Q: The target is a PadR N-terminal domain-containing transcription regulator from the Terrabacteria group: MNLSTLMILGLLASHGPSHGHQLRRTAEQTDVGKWGGVNVGALYRELGQLEKEGLIEPLRTEQVGKRPERTVYSITEAGRQEFGRLREQAIGELHFGVDPFQVALLFGRTEDRAELQRLLDKRKQVIEATIGYIKAESAELEEAQRIGPLDVALFRRRIMQLETELSWHSELDRLLNPSA

The starting binder is a nanobody of 126 residues: QVQLQESGGGLVQAGGSLRLSCAASGRTSSIRATGWYRQAPGKEREFVATIIRSKGTNYADSVKGRFTISRDNAKNTVYLQMNSLKPEDTAVYYCAALPIEPDPDNDDEIVTGMYWGQGTQVTVSS

Modelled complex:
């Protein structure tokens, strides 16, 4: 599935006509734009293709000061139908992500247990710090009314995932140290 | 590379106050969050407080209302103001910085590790 297509059509359907800079700025504040695998920096490249496909259309051209002109895009009826199709597909699918950590752990040396434990402890510290960061960031965005309730739910989901990873680390520690 | 230097620890009576400082130097542009952690003897290191670049904060429940984290961008320094100190606050306090960079492949944010200071001792006598 093309996540940039899903993101662009969703933003235009929910926020109305926008130019590429506005789309990028809005996306950057979401959990999805930060960690959801959407190439936020390249959303501009997808706009031309979506226009060729008739999913979006230029509504007007704007110029602010002496900056280059910016095209304001609107979603078409075909675009709304395609968004509906992609959204239904995305909700109905279960995706498993790529995780370099799982590959690294799989090939960890059992005879180098002290080094493995040291690396796992460092990973737990990074996870704990990241939870603290996300809590502060999402609370600030919510207080400033920059994100809606579903954005808050997705940030909360991210925190819950990281908390679960810490619980799993406790299970792994017990597996690696059964007599403790 | 980022270097962190803590200062401001010491001995104080219960109910007293201390202000810890964490000065950062080196390649600090990727630092999105800076925090304080503490480790009491025989215990695991625990989270105390964090401040993000835009000055949002998060605190451990045990220190809420007593501790305040803040940042002076001009000095590249993070502070922890500790008030109403209790004997259970006795610990080595560590400053830590969390670098976050965009993934060149998909612009997802990557936490690339953590930087730690050397620690500063805080002792609260009863």
């Amino acid at each position: 599935m093309n996540l940039s297509t899903l993101m662009i059509l969703g933003l235009l359907a929910s926020h109305g006509p926008s130019h590429g800079h506005q789309l990028r700025r809005t996306a950057e504040q979401t959990d999805v734009g930060k960690w959801g695998g959407v190439n936020v920096g390249a959303l501009y490249r997808e706009l031309g293709q979506l226009e060729k496909e008739g999913l979006i259309e230029p509504l007007r051209t704007e110029q602010v000061g002496k900056r280059p002109e910016r095209t304001v895009y609107s979603i078409t009826e075909a675009g709304r139908q395609e968004f509906g199709r992609l959204r239904e597909q995305a909700i109905g699918e279960l995706h498993f992500g790529v995780d370099p950590f799982q590959v690294a752990l799989l090939f960890g040396r059992t005879e180098d247990r002290a080094e493995l434990q040291r690396l796992l402890d460092k990973r737990k510290q990074v996870i704990e710090a990241t939870i603290g960061y996300i809590k502060a960031e999402s609370a600030e965005l919510e207080e400033a009314q920059r994100i809606g309730p579903l954005d808050v739910a997705l940030f909360r989901r991210r925190i819950m995932q990281l908390e679960t990873e810490l619980s799993w680390h406790s299970e792994l520690d017990r597996l690696l140290n059964p007599s403790a | 590379q980022v270097q962190l230097q803590e200062s401001g620890g010491g001995l104080v009576q219960a109910g007293g106050s201390l202000r810890l400082s964490c000065a950062a130097s080196g390649r600090t542009s990727s630092i999105r969050a800076t925090g304080w952690y503490r480790q009491a003897p025989g215990k695991e290191r625990e989270f105390v407080a964090t401040i993000i670049r835009s000055k949002g904060t998060n605190y451990a429940d045990s220190v809420k209302g007593r501790f305040t984290i803040s940042r002076d961008n001009a000095k590249n320094t993070v502070y922890l103001q500790m008030n109403s100190l209790k004997p259970e606050d006795t610990a080595v306090y560590y400053c830590a910085a969390l670098p976050i960079e965009p993934d060149p492949d998909n612009d997802d944010e990557i936490v690339t590790g953590m930087y730690w200071g050397q620690g500063t001792q805080v002792t609260v006598s009863s």

Where does it sit?

A: It covers a target helix from Q125 to E140, plus K34, W35 and the loop after them. Numbering runs sequentially along each chain, with no antibody scheme. All structures and binding effects here are computed, not measured.

Q: Round 1 makes A33->D in CDR1 and D107->L in CDR3. The alanine rests on target Y133, and the aspartate hydrogen-bonds to the backbone of target G41. What is the verdict?

A: Unfavourable; predicted binding falls sharply. No reliable pose emerges. Burying a charge against Y133 could be costly, but the two mutations cannot be separated. The start remains the running best.

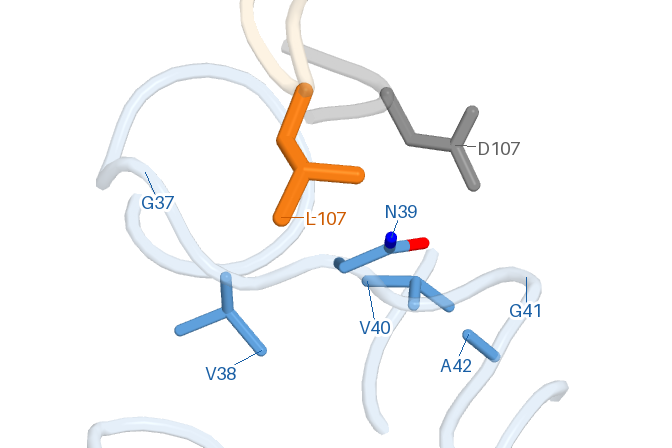
D107->L, overlaid on the earlier pose near target G37 to A42, with the old side chain gray, the new one orange and target residues blue. Dashes in these pictures mark polar contacts in a single prediction; the text goes by what most predictions agree on, which may be fewer bonds.

Q: Round 2 makes D108->N in CDR3, where the aspartate touches target W35 and hydrogen-bonds to the G37 backbone. Good idea or bad?

A: Good idea; predicted affinity rises, making this the running best. Asparagine keeps both contacts, so the likely benefit is shedding a charge beside an aromatic ring and the loop backbone.

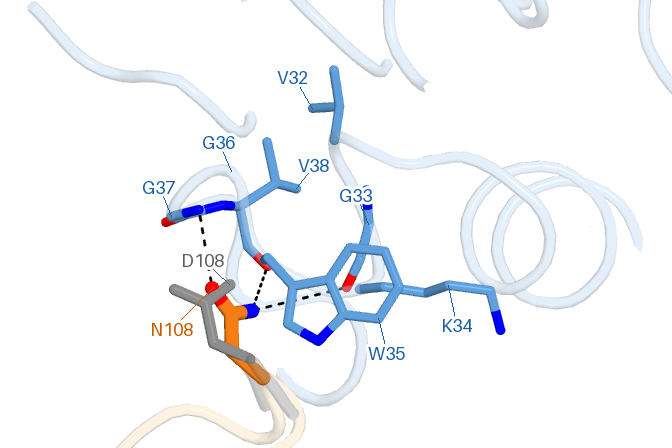
D108->N beside target V32 to V38, including W35 and G37.

Q: Round 3 makes T57->H in CDR2, at a residue that only grazes target A136. Which way does affinity move?

A: Nowhere much, in the prediction, and the mutation is not kept. Histidine also just grazes A136. Binder R45 picks up contact with target Q125 and a salt bridge to E128, with no evident net benefit.

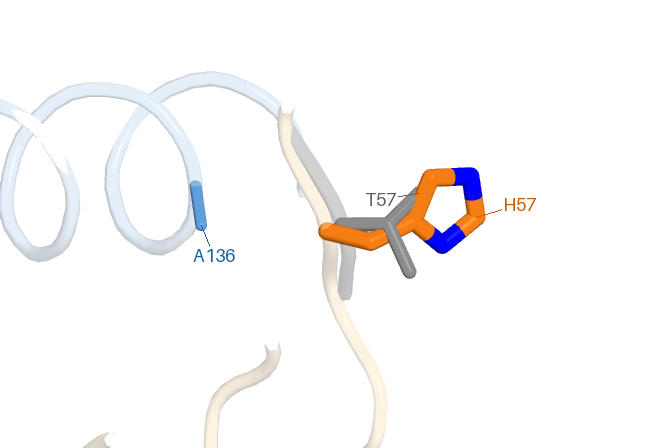
T57->H beside target A136.

Q: Round 4 pairs N58->L in CDR2 with V111->L in CDR3. The asparagine lies against target K135, the valine against target V126. Is affinity gained or lost?

A: It is predicted to lose affinity, so neither is kept. L58 touches target G132 as well as K135, and L111 shifts to target T130. Other CDR3 contacts appear, including a salt bridge from binder D107 to target R24, so the contacts do not readily explain the loss.

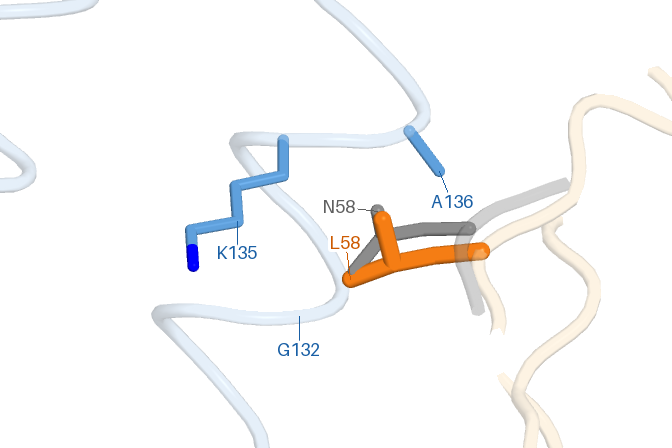
N58->L among target G132, K135 and A136.

Q: Round 5 combines N58->H, again at target K135, with E109->W in CDR3, where the backbone hydrogen-bonds to that of target K34. What is the verdict?

A: Favourable; modelled binding goes up, and both join the running best. H58 covers target K135 and A136, while W109 keeps the backbone bond and lies against target K34, W35 and Y133. Binder I100 and V111 also reach W35. Binder R32 no longer sits near the like charge of K34, though its hydrogen bond to Y133 goes, as does binder L98's contact with that ring. Fuller burial of W35 may explain the gain, but neither mutation can take sole credit.

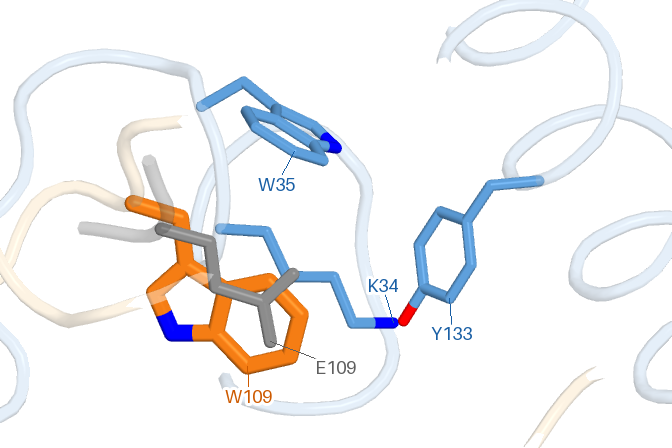
E109->W with target K34, W35 and Y133.

Q: Round 6 makes H58->F and I100->Y. The histidine covers target K135 and A136; the CDR3 isoleucine meets target W35 and Y133. Good idea or bad?

A: Bad idea; predicted binding drops steeply, and both are discarded. Y100 adds a hydrogen bond to W35, but F58 loses A136, binder W109 loses both target rings, and binder D107 loses its bond to target G41. The larger tyrosine may crowd W109 out.

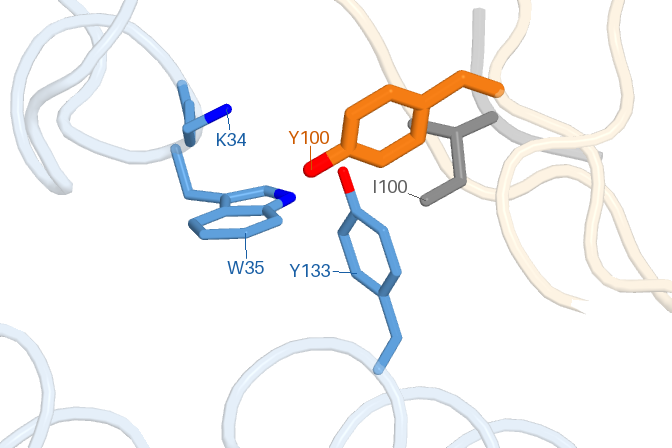
I100->Y with target K34, W35 and Y133.

Q: Round 7 makes R32->Y in CDR1 and M114->N in CDR3. The arginine leans on target Y133, the methionine on target Q125, V126 and A129. Where does affinity go?

A: Far downward, as computed, so neither is kept. There is no trustworthy pose to inspect. A short, polar asparagine may cover that largely nonpolar patch poorly, though the tyrosine could also be responsible.

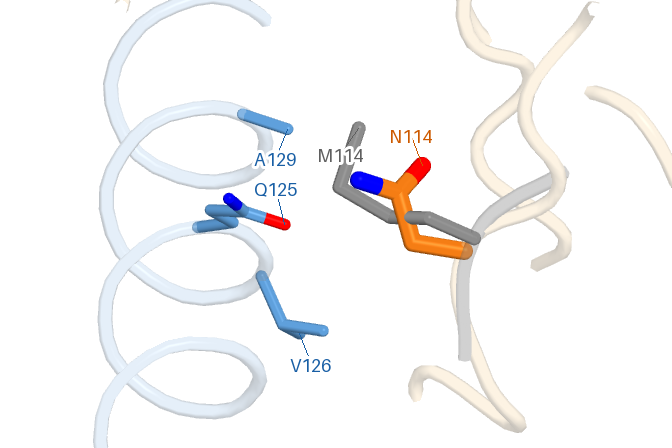
M114->N near target Q125, V126 and A129.

Q: Round 8 makes D105->S and N108->R in CDR3. The aspartate brushes target N39. The asparagine touches target W35 and G37 and hydrogen-bonds to the backbone from W35 through G37. Gain or loss?

A: A predicted loss, and the running best stands. S105 has no stable contact, R108 merely rests on G37, and binder D107 loses its bond to target G41. Arginine is probably too long to reproduce asparagine's backbone hydrogen bonds.

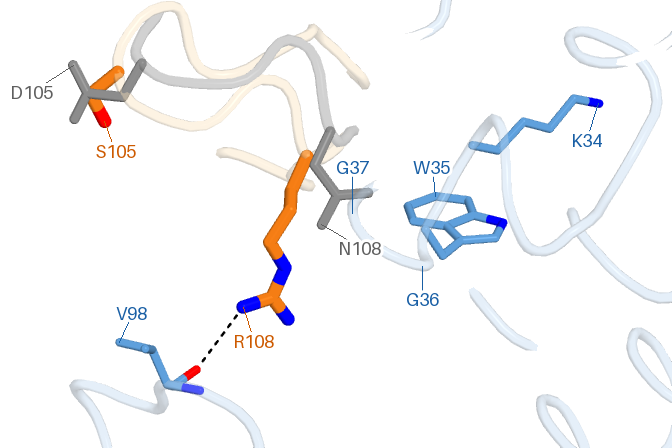
N108->R and D105->S, with target K34 to G37 and target V98.

Q: Round 9 makes D107->S and M114->L. The aspartate bonds to the target's G41 backbone, and the methionine covers target Q125, V126 and A129. Your verdict?

A: Favourable; binding is expected to rise, and both are carried forward. S107 only skims target G37 to N39, while L114 holds Q125 and A129. Binder L98 regains target Y133 as W109 loses it. The contacts give no clear explanation, though a less flexible leucine or one less charge by the loop might help.

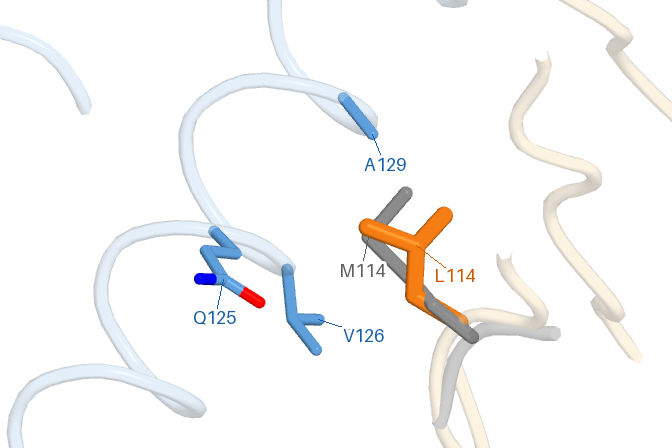
M114->L near target Q125, V126 and A129.

Q: Round 10 makes N106->P and L114->Y in CDR3. The asparagine has no lasting target contact, and the leucine sits on target Q125 and A129. Good idea or bad?

A: Bad idea; modelled binding is far weaker, and neither stays. No dependable pose is found. Tyrosine may be too bulky against the helix, or proline may distort CDR3.

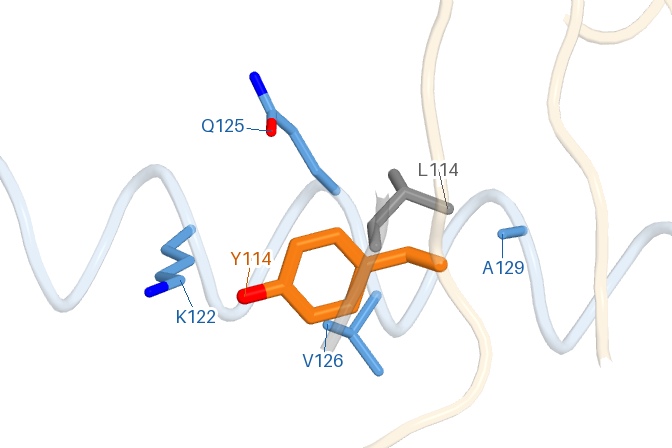
L114->Y near target K122, Q125, V126 and A129.

Q: Round 11 makes I52->D in CDR2 and S107->N. The isoleucine lies across target Y133, A136 and E137, while the serine skims the target loop. Which direction does affinity take?

A: Downward, by prediction, so both are dropped. N107 gains a hydrogen bond to target N39, but D52 loses A136 and puts its negative charge near E137. Binder S54 and G56 also lose their bonds to target E140. Repulsion plausibly unsettles CDR2.

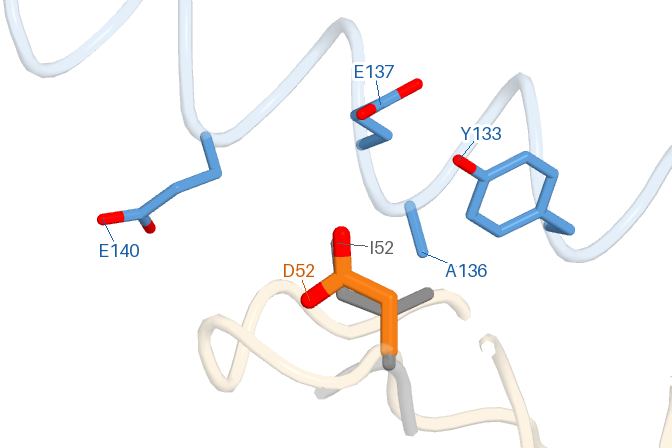
I52->D with target Y133, A136, E137 and E140.

Q: Round 12 makes S54->H in CDR2 and L98->Y in CDR3. The serine hydrogen-bonds to target E140; the leucine touches target A129 and Y133. Does the variant gain or lose?

A: It loses a great deal of predicted affinity and is set aside. H54 hardly reaches E140, although the backbone of binder K55 now bonds there. Y98 adds a hydrogen bond to target T130, yet binder A33 leaves Y133, and binder N108 and V111 stop packing against target W35. The extra bulk may prop the surfaces apart.

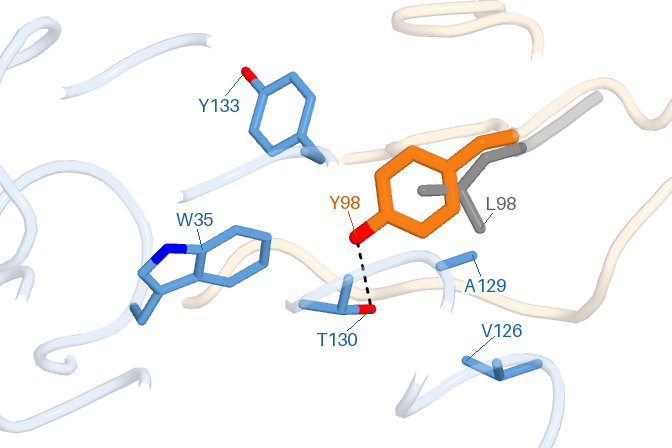
L98->Y among target W35, V126, A129, T130 and Y133.

Q: Round 13 makes G56->Y in CDR2 and N106->S. The glycine's backbone bonds to target E140, and the asparagine has no regular partner on the target. What is the verdict?

A: Unfavourable; computed binding goes far down, and neither is kept. S106 stays uninvolved. Y56 leans on E140, but both its backbone bond and binder S54's bond to that residue vanish. Binder T50 and H58 lose target G132 and K135 respectively, suggesting that the ring displaces CDR2.

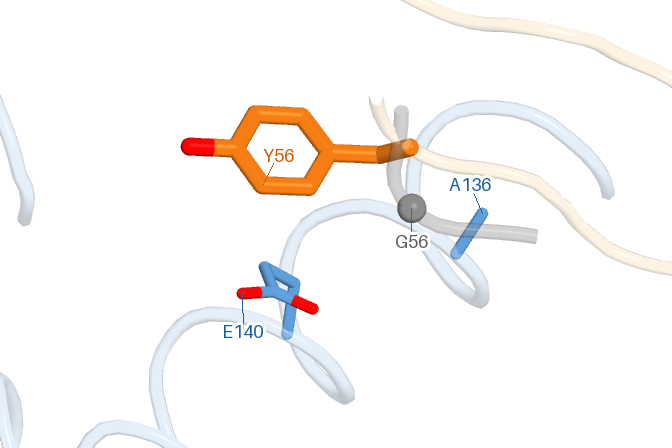
G56->Y beside target A136 and E140.

Q: Round 14 makes I100->M and G113->I in CDR3. The isoleucine contacts target W35 and Y133, and the glycine just brushes target V126. Good idea or bad?

A: Bad idea; predicted binding drops heavily, and the running best is unchanged. Both new residues have the same partners as before, so contacts do not explain it. Isoleucine's branched shape or glycine's backbone freedom may matter.

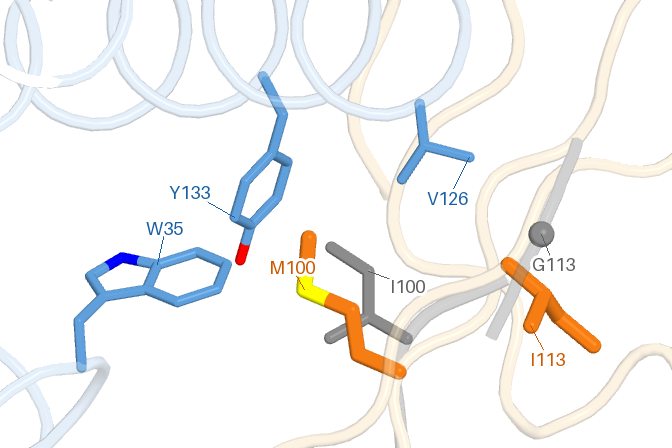
I100->M and G113->I with target W35, V126 and Y133.

Q: Round 15 makes T50->F in CDR2 and G113->Y. The threonine sits over target G132, the glycine at the edge of target V126. Which way does affinity move?

A: Steeply downward in the prediction, so neither is retained. F50 extends to target A129, and Y113 rests on target K122 and V126. However, binder A33 loses target Y133, and framework W116 loses its hydrogen bond to target Q125. Large rings probably act as wedges where the binder runs close to the helix.

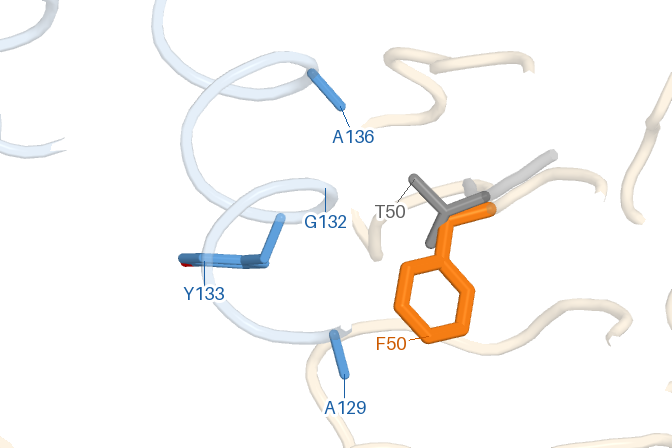
T50->F with target A129, G132, Y133 and A136.

Q: Round 16 makes G56->A and S107->R. The glycine bonds through its backbone to target E140, and the serine lightly touches target G37 to N39. Gain or loss?

A: Neither, as modelled, and the running best stays. A56 rests against E140 in place of the hydrogen bond, and R107 lies on N39. Both may be tolerated, or their effects may cancel.

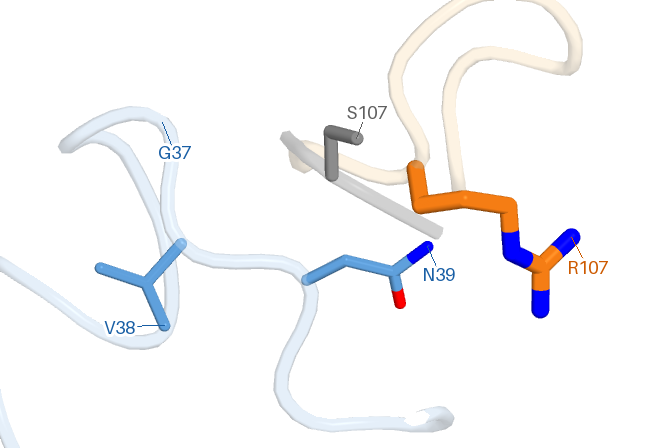
S107->R beside target G37, V38 and N39.

Q: Round 17 makes R32->V and L98->W. Both old residues touch target Y133, and the leucine also meets target A129. Your verdict?

A: Unfavourable; expected binding falls a long way, and both are rejected. The pose is too uncertain to read. Tryptophan may overfill the space at binder position 98, as tyrosine perhaps does, but losing the arginine could also contribute.

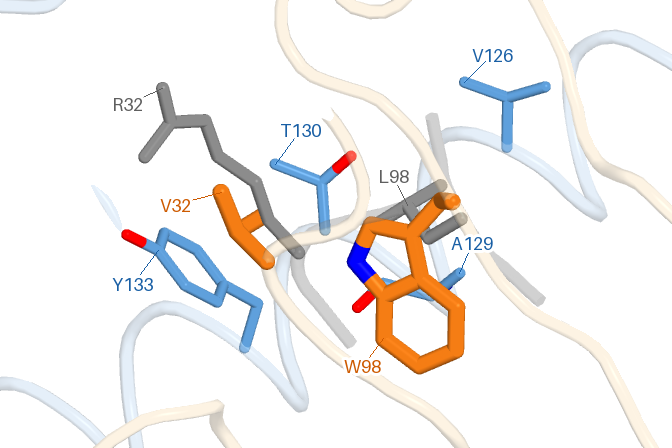
L98->W and R32->V near target V126, A129, T130 and Y133.

Q: Round 18 makes G113->A and L114->W. The glycine grazes target V126, and the leucine covers target Q125 and A129. Good idea or bad?

A: Bad idea; predicted binding is much weaker, and neither is kept. No convincing pose results. This stretch of CDR3 probably lacks room for added bulk, though neither mutation is tested alone.

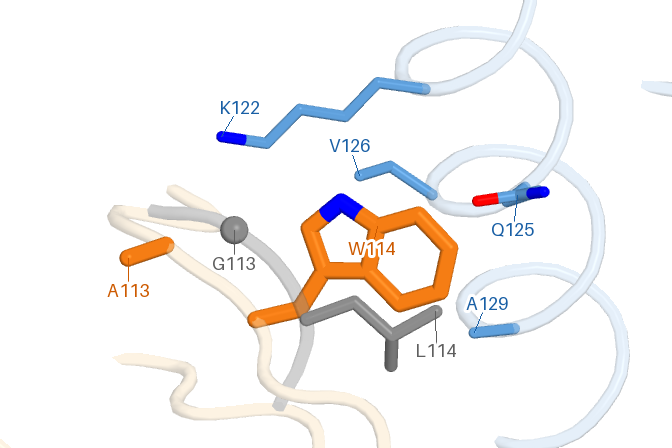
L114->W and G113->A near target K122, Q125, V126 and A129.

Q: Which design is best overall?

A: The one from round 9, predicted to bind far better than the start, with a confidently modelled interface. It carries N58->H, D107->S, D108->N, E109->W and M114->L: QVQLQESGGGLVQAGGSLRLSCAASGRTSSIRATGWYRQAPGKEREFVATIIRSKGTHYADSVKGRFTISRDNAKNTVYLQMNSLKPEDTAVYYCAALPIEPDPDNSNWIVTGLYWGQGTQVTVSS

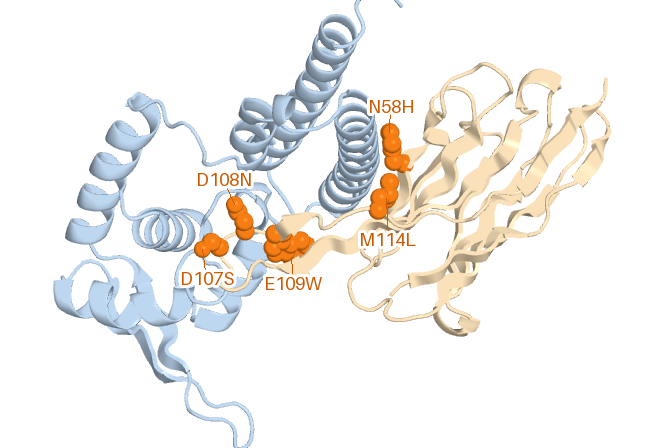
The final complex, with the target pale blue, the binder pale orange and side chains that differ from the start as orange spheres.

Q: What does this target want from a binder?

A: The predictions favour close, largely nonpolar cover for two target rings. Binder R32, A33, I52, L98 and I100 surround target Y133, while binder I100, N108, W109 and V111 surround target W35. At binder position 108, they prefer a compact, neutral side chain and a hydrogen bond to the target loop's backbone; that is the only gain traced to a single mutation.

Along the helix, they favour small residues at binder positions 50, 56 and 113, histidine at 58 and a medium aliphatic side chain at 114. Hydrogen bonds hold each end, from binder S54 and G56 to target E140 and from binder W116 to target Q125.

They disfavour acidic residues near target Y133 and E137, and large rings at binder positions 50, 56, 98, 100, 113 and 114, though all of this rests on paired mutations. A new contact seldom helps predicted binding when it costs neighbouring residues theirs.